# A nanobody interface on the TusC homolog

The nanobody covered a surface of the TusC homolog from Paraphotobacterium marinum where loops rich in acidic and amide side chains ran beside a partly hydrophobic patch of strand and helix. All structures and binding outcomes here were computed rather than measured.

Target sequence: MRIKCYVRIFINGGSGGTVLRDIGFIFTTPPYFDNYARDGFDMLLSIASYTDNIKVFFVENAVLQLIKNQKANQIMYQDYLSKIRLLELYEIQQIFVCKDAINKRNLSRDCIYLIDDMKIVNQTIINNEIRLCKKILRF

Starting nanobody: QVQLQESGGGLVQPGGSLRLSCAASGSVSRIREMGWYRQPPGKQREWVATIYEDGRILYADSVKGRFAISRDNAKNTVYLQMNDLKPEDTAVYYCNAYQYKRRSWGQGTQVTVSS

Predicted starting complex, target first:
């Protein structure tokens, strides 16, 4: 098994006297097929020990990481449950999920999400929230 | 620690209106956002609306145009004006506040939309 770790770092400039304080973590990849999301989670938790100014975004196939999947391999499912619970333990409370990505994958009707305090918003709102972050890490 | 108390819930007919209030007390400094979530019967809690400290407002698509969130900073109170209510708006409505490290929740107020 080969592990690819891609970290894309984008630094947003200040805009109109607004003080940007949050570091945005954007997850884009599905569960189960590589360790990319795991590497992103490890970096997220490492940075969370130094700052409370964190926003997390689940877009594209990453919305699949949030599903309580009763049909998946039980070991892989428990591993994702443990990671999602770490968000709560590390007090990561600013969580956004792309509604367009959920709808494209027909998830909203019958799915139970692992996080119940996330904001489900369209991609336009996601993009605006990303622009308000001082630094962006994409996974 | 902030304490949150919701009020204003009740029974209303479809097409009707209610105004929910959420009073914050205790350690109310440094609140970054306040908002509303709801838990429909037998379903998972879902986000409704948020107002940030800088005045930005976000709504869930399902309530946009029908609900309006507002804040009275002098009273540390957030309101949710709910218009054109539908049966699918039936839920326990929870207020919350995010204070940087902690999200605090109220105990909830019942809204029932039924003929």

Residues are numbered sequentially along each chain, not by an antibody scheme. Each mutant carried swaps in the nanobody and was compared with the current lead, the best design up to that point.

## CDR3 and the loop around target Gln93

Tyr98Asp/Arg103Lys changed a tyrosine that lay against target Gln93 and Gln94, and an arginine that hydrogen-bonded to the Gln93 backbone near target Lys119. Predicted affinity improved over the starting design, and this mutant became the current lead. Asp98 still touched Gln93, while Lys103 made a backbone hydrogen bond to target Glu91 and a salt bridge to target Asp117. Relief from repulsion by Lys119 may have helped, though neither swap was tested alone.

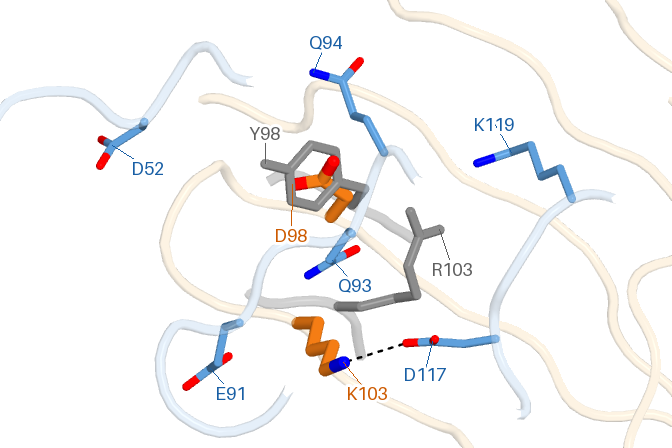
Arg103Lys and Tyr98Asp near target Glu91, Gln93 and Asp117, with old side chains gray, new ones orange and target residues blue. Each close-up shows one of several predicted models, with close polar atoms joined by dashes; the text counts only contacts that most of the models share.

Leu58Arg/Lys103Arg replaced a CDR2 leucine resting on target Ile125 and the lysine linking target Glu91 and Asp117. The computed effect on binding was strongly unfavorable. Arg58 gained a salt bridge to target Glu129, but Arg103 lost Glu91 and sat near the positive target Lys119, which may have outweighed that gain.

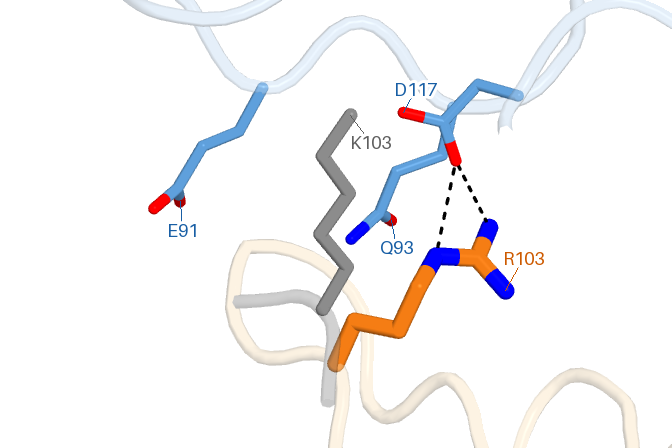
Lys103Arg beside target Glu91, Gln93 and Asp117.

In Asn96Asp/Tyr100Asn/Lys101Ala/Lys103Arg, the old Asn96 had grazed target Gln93, Tyr100 and Lys101 had met target Asp52, and Lys103 had held target Glu91. Binding probably deteriorated, according to the prediction. Asp96 found no steady partner, Asn100 only brushed Asp52, Ala101 lost the salt bridge to it, and Arg103 again approached target Lys119. Poorer charge pairing was a plausible cause.

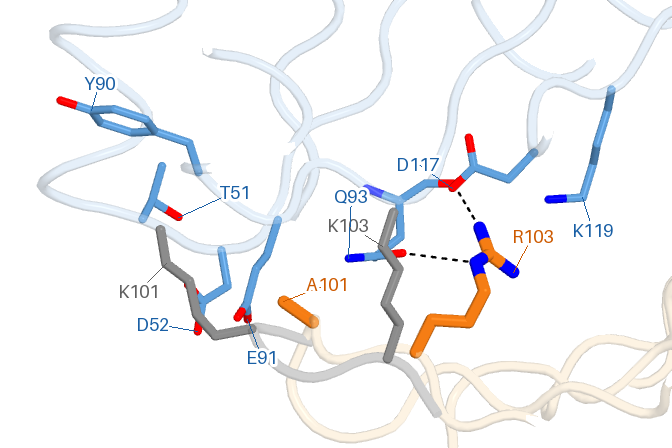
Lys103Arg and Lys101Ala among target Asp52, Glu91, Gln93 and Lys119.

Tyr52His/Asp98Thr/Tyr100Gly/Arg102Glu altered a loosely engaged CDR2 tyrosine, two neighbors of target Gln93 (Asp98 and Arg102), and the ring lying on target Asp52. Modelled affinity fell below that of the current lead. Thr98 kept its contact, but Gly100 and Glu102 hardly reached the target, and backbone hydrogen bonds from binder positions 102 and 103 disappeared. A flexible glycine and added negative charge may have unsettled CDR3 on this acidic surface.

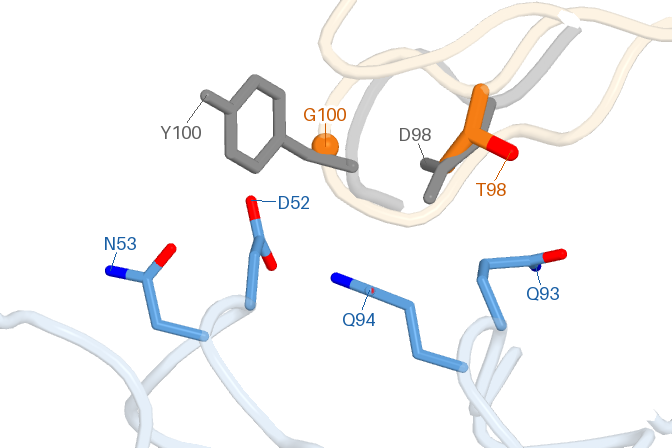
Tyr100Gly and Asp98Thr near target Asp52 and Gln93.

## CDR1, CDR3 and the loop around target Asp52

Arg32Lys/Asp54Asn/Asp98Tyr/Tyr100Asn replaced a CDR1 arginine that hydrogen-bonded to the backbone of target Asp52. Binder Asp54 had no steady partner, Asp98 touched target Gln93, and Tyr100 lay on Asp52. The predicted effect on binding was favorable, and this mutant became the current lead.

Lys32 formed a salt bridge with Asp52 and a hydrogen bond with target Asn53. Tyr98 spanned Asp52 and Gln93 and bonded to the backbone of target Glu91, while both new asparagines made little or no contact. Binder Glu33 also gained a hydrogen bond to Gln93. A grip across both target loops probably helped, although no single swap could be credited.

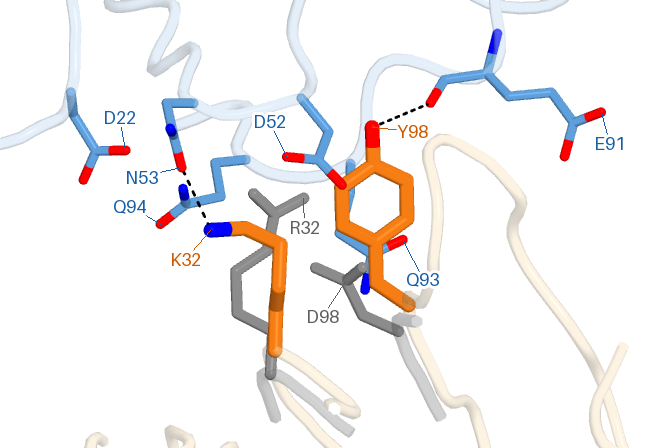
Arg32Lys and Asp98Tyr with target Asp52, Asn53, Glu91 and Gln93.

Lys32Val/Glu33Tyr/Thr50Tyr/Lys101Leu exchanged both lysines touching target Asp52, along with the glutamate and threonine that met target Lys119. Binding was expected to deteriorate sharply. The mutant could not be placed reliably on the target, so its contacts were unknown. Removing charged partners for Asp52 and Lys119 was a possible cause.

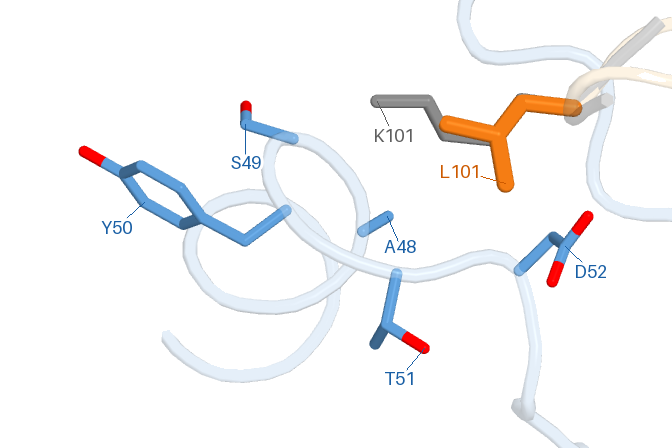
Lys101Leu, overlaid on the current lead's pose, near target Ser49, Thr51 and Asp52.

## CDR2 and the center of the interface

Before Tyr52Arg/Leu58Tyr/Asn96Arg/Tyr98Leu, binder Tyr52 and Asn96 hydrogen-bonded to target Gln94 and Gln93, respectively. Leu58 rested on target Phe96 and Ile125, and Tyr98 bridged the two loops. Predicted affinity dropped far below the current lead's. Tyr58 bonded to target Glu129 and Arg96 paired with target Asp117, but the nanobody shifted. Leu98 kept only Gln93, and Lys32 left target Asp52 and Asn53, suggesting that the new contacts came at the expense of better ones.

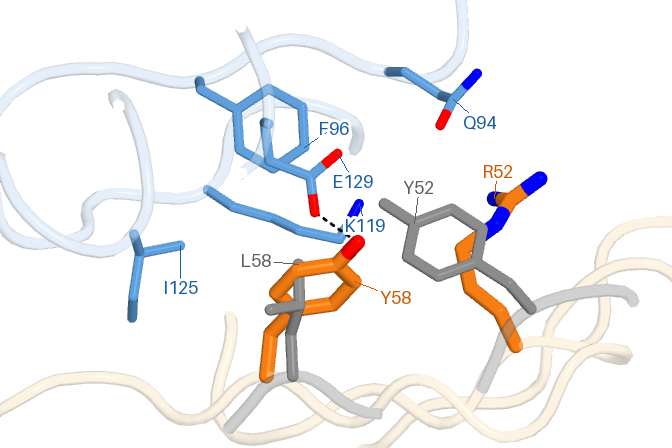
Leu58Tyr and Tyr52Arg near target Gln94, Phe96, Ile125 and Glu129.

Glu33Asp/Thr50Trp/Tyr98Asn/Lys103Arg changed two partners of target Lys119 (Glu33 and Thr50) and two of target Glu91 (Tyr98 and Lys103). The computed verdict on binding was unfavorable. Trp50 still touched Lys119, but Asp33 lost the salt bridge, and neither Asn98 nor Arg103 held Glu91. The shorter side chains at 33 and 98 probably lacked the necessary reach.

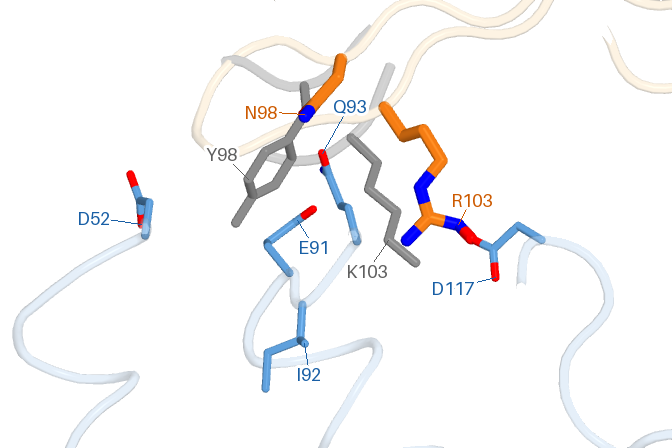
Lys103Arg and Tyr98Asn with target Asp52, Glu91, Gln93 and Asp117.

Arg56Ser/Tyr98Ala replaced the loop-bridging tyrosine and an arginine that paired with target Glu129 and leaned on target Leu132. For this mutant, binding was predicted to weaken greatly. Ser56 made no lasting contact, Ala98 touched only target Gln93, and Lys32 lost target Asp52. These losses apparently outweighed any relief from removing a positive charge near target Lys55.

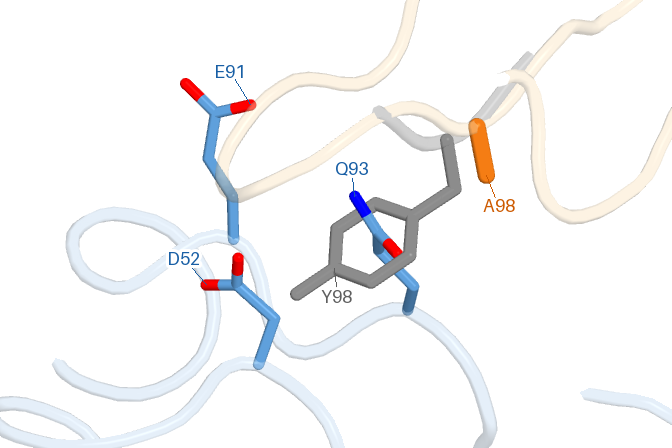
Tyr98Ala beside target Asp52, Glu91 and Gln93.

Glu33His/Arg102Lys altered the glutamate joining target Gln93 and Lys119, and an arginine lying against target Glu91. Modelled affinity was much diminished versus the current lead. His33 and Lys102 only grazed Gln93 and Glu91, respectively. Histidine cannot supply a negative charge, so the missing salt bridge to Lys119 was a likely contributor, though the swap at 102 may also have mattered.

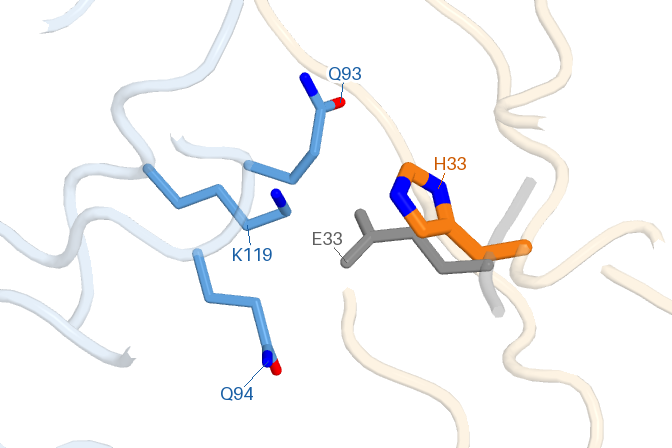
Glu33His near target Gln93, Gln94 and Lys119.

Leu58Phe/Tyr98Ser changed the leucine on target Phe96 and Ile125 and the tyrosine reaching target Asp52, Glu91 and Gln93. The prediction for binding was strongly unfavorable. Phe58 traded Phe96 for target Glu129, Ser98 retained only Gln93, and binder Lys32 and Glu33 each lost a hydrogen bond. The tyrosine may have helped position these CDR1 residues as well as making its own contacts.

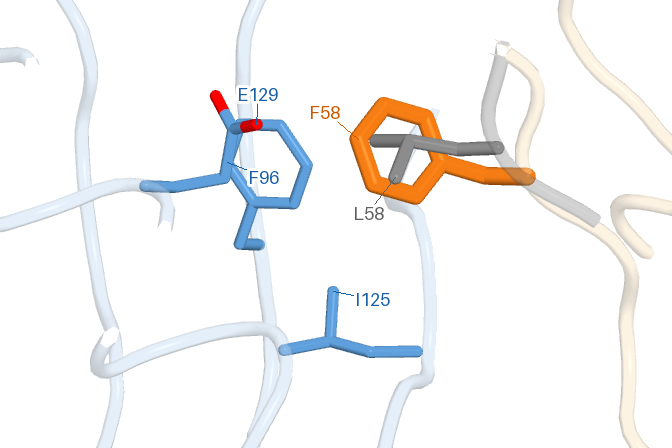
Leu58Phe against target Phe96, Ile125 and Glu129.

In Glu33Arg/Thr50Arg/Asn100Tyr/Lys103Arg, the first two positions had contacted target Lys119, Asn100 had brushed target Asp52, and Lys103 had linked target Glu91, Ile92 and Asp117. Binding was expected to deteriorate severely. No dependable bound arrangement emerged, but placing several arginines around Lys119 would plausibly have turned attraction into repulsion.

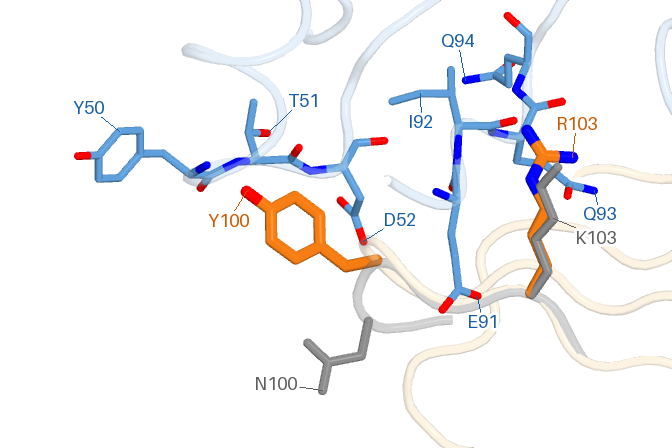
Lys103Arg and Asn100Tyr, overlaid on the current lead's pose, near target Asp52, Glu91 and Gln93.

Thr50Trp/Leu58Tyr replaced the threonine against target Lys119 and the leucine on target Phe96 and Ile125. Computed affinity fell well below that of the current lead. Trp50 added contacts with target Phe96 and Val121, and Tyr58 hydrogen-bonded to target Asn128 and Glu129. However, Lys32 lost target Asp52, and Glu33 lost its hydrogen bond to target Gln93. Extra bulk in CDR2 may have eased CDR1 away from its partners.

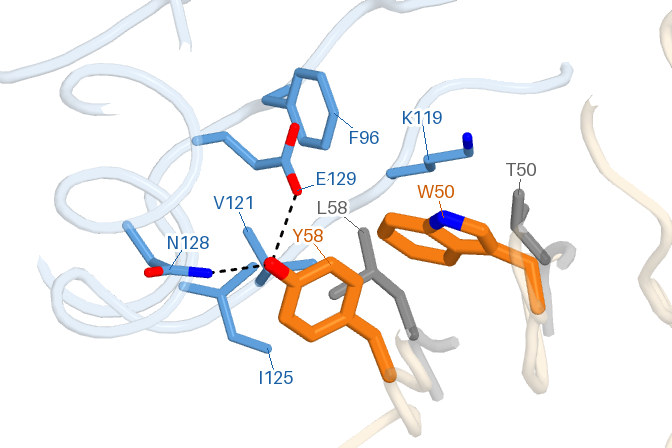
Leu58Tyr and Thr50Trp among target Phe96, Lys119, Val121, Asn128 and Glu129.

## CDR2 and the CDR3 edge along target Glu91

Arg56Tyr/Leu58Tyr/Arg102Ser/Lys103Val changed the CDR2 partners of target Glu129 and Ile125, and two basic CDR3 residues on target Glu91. The modelled effect on binding was highly unfavorable. The nanobody's placement was too uncertain for contacts to explain this, although Tyr56 and Val103 could not have kept the salt bridges to target Glu129 and Asp117.

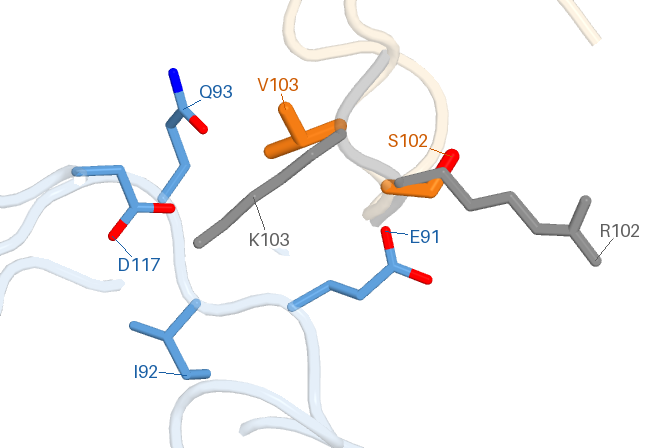
Lys103Val and Arg102Ser, overlaid on the current lead's pose, beside target Glu91, Ile92 and Asp117.

Thr50Glu/Lys101Thr/Arg102Leu/Lys103Tyr replaced the threonine on target Lys119 and a basic stretch that contacted target Asp52, Glu91 and Asp117. Binding was predicted to weaken greatly. This mutant also lacked a trustworthy pose. Removing three positive charges and adding a negative one probably suited the acidic loops poorly.

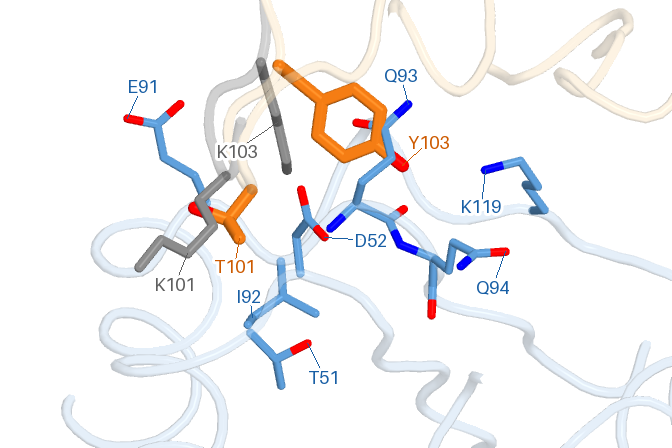
Lys103Tyr and Lys101Thr, overlaid on the current lead's pose, near target Asp52, Glu91 and Gln93.

## The whole interface

The best design was Arg32Lys/Asp54Asn/Tyr100Asn/Arg103Lys relative to the start, with position 98 back at tyrosine. Its interface was modelled with confidence, and its predicted binding was far better than the starting nanobody's.

Final nanobody: QVQLQESGGGLVQPGGSLRLSCAASGSVSRIKEMGWYRQPPGKQREWVATIYENGRILYADSVKGRFAISRDNAKNTVYLQMNDLKPEDTAVYYCNAYQNKRKSWGQGTQVTVSS

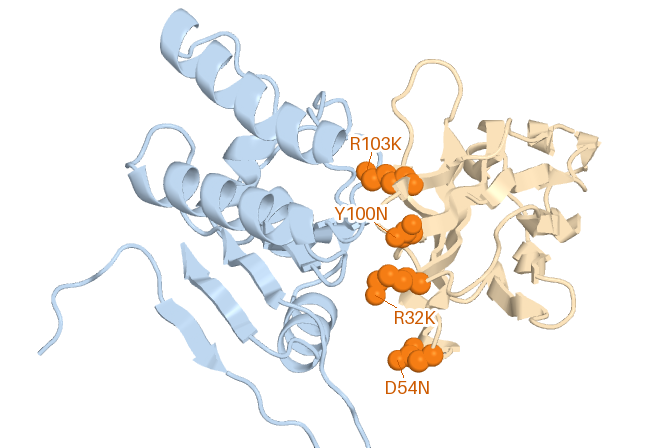
The final complex, with the target pale blue, the nanobody pale orange and side chains that differ from the start as orange spheres.

The predictions favored positive side chains facing the target's acids: Lys32 and Lys101 at Asp52, Arg102 at Glu91, Lys103 at Asp117, and Arg56 at Glu129. Binder Glu33 supplied the opposite charge, and enough length, for target Lys119. Tyr98 suited the span between the target loops once Lys32 was present, although an earlier lead had tolerated aspartate there. Modest side chains fitted CDR2, with Thr50 on target Lys119 and Leu58 on target Phe96 and Ile125. Framework residues Tyr37, Gln44, Arg45, Trp47, Asp61 and Trp105 also made contacts but were never varied.

The predictions disfavored mutants with arginine at 103, bulky replacements at 50 or 58, a shorter or non-acidic residue at 33, or less positive charge in CDR3. Because swaps always came in groups, these preferences remained inferences. Across the mutants, keeping the polar network around target Asp52, Glu91 and Gln93 appeared to matter more than adding contacts elsewhere.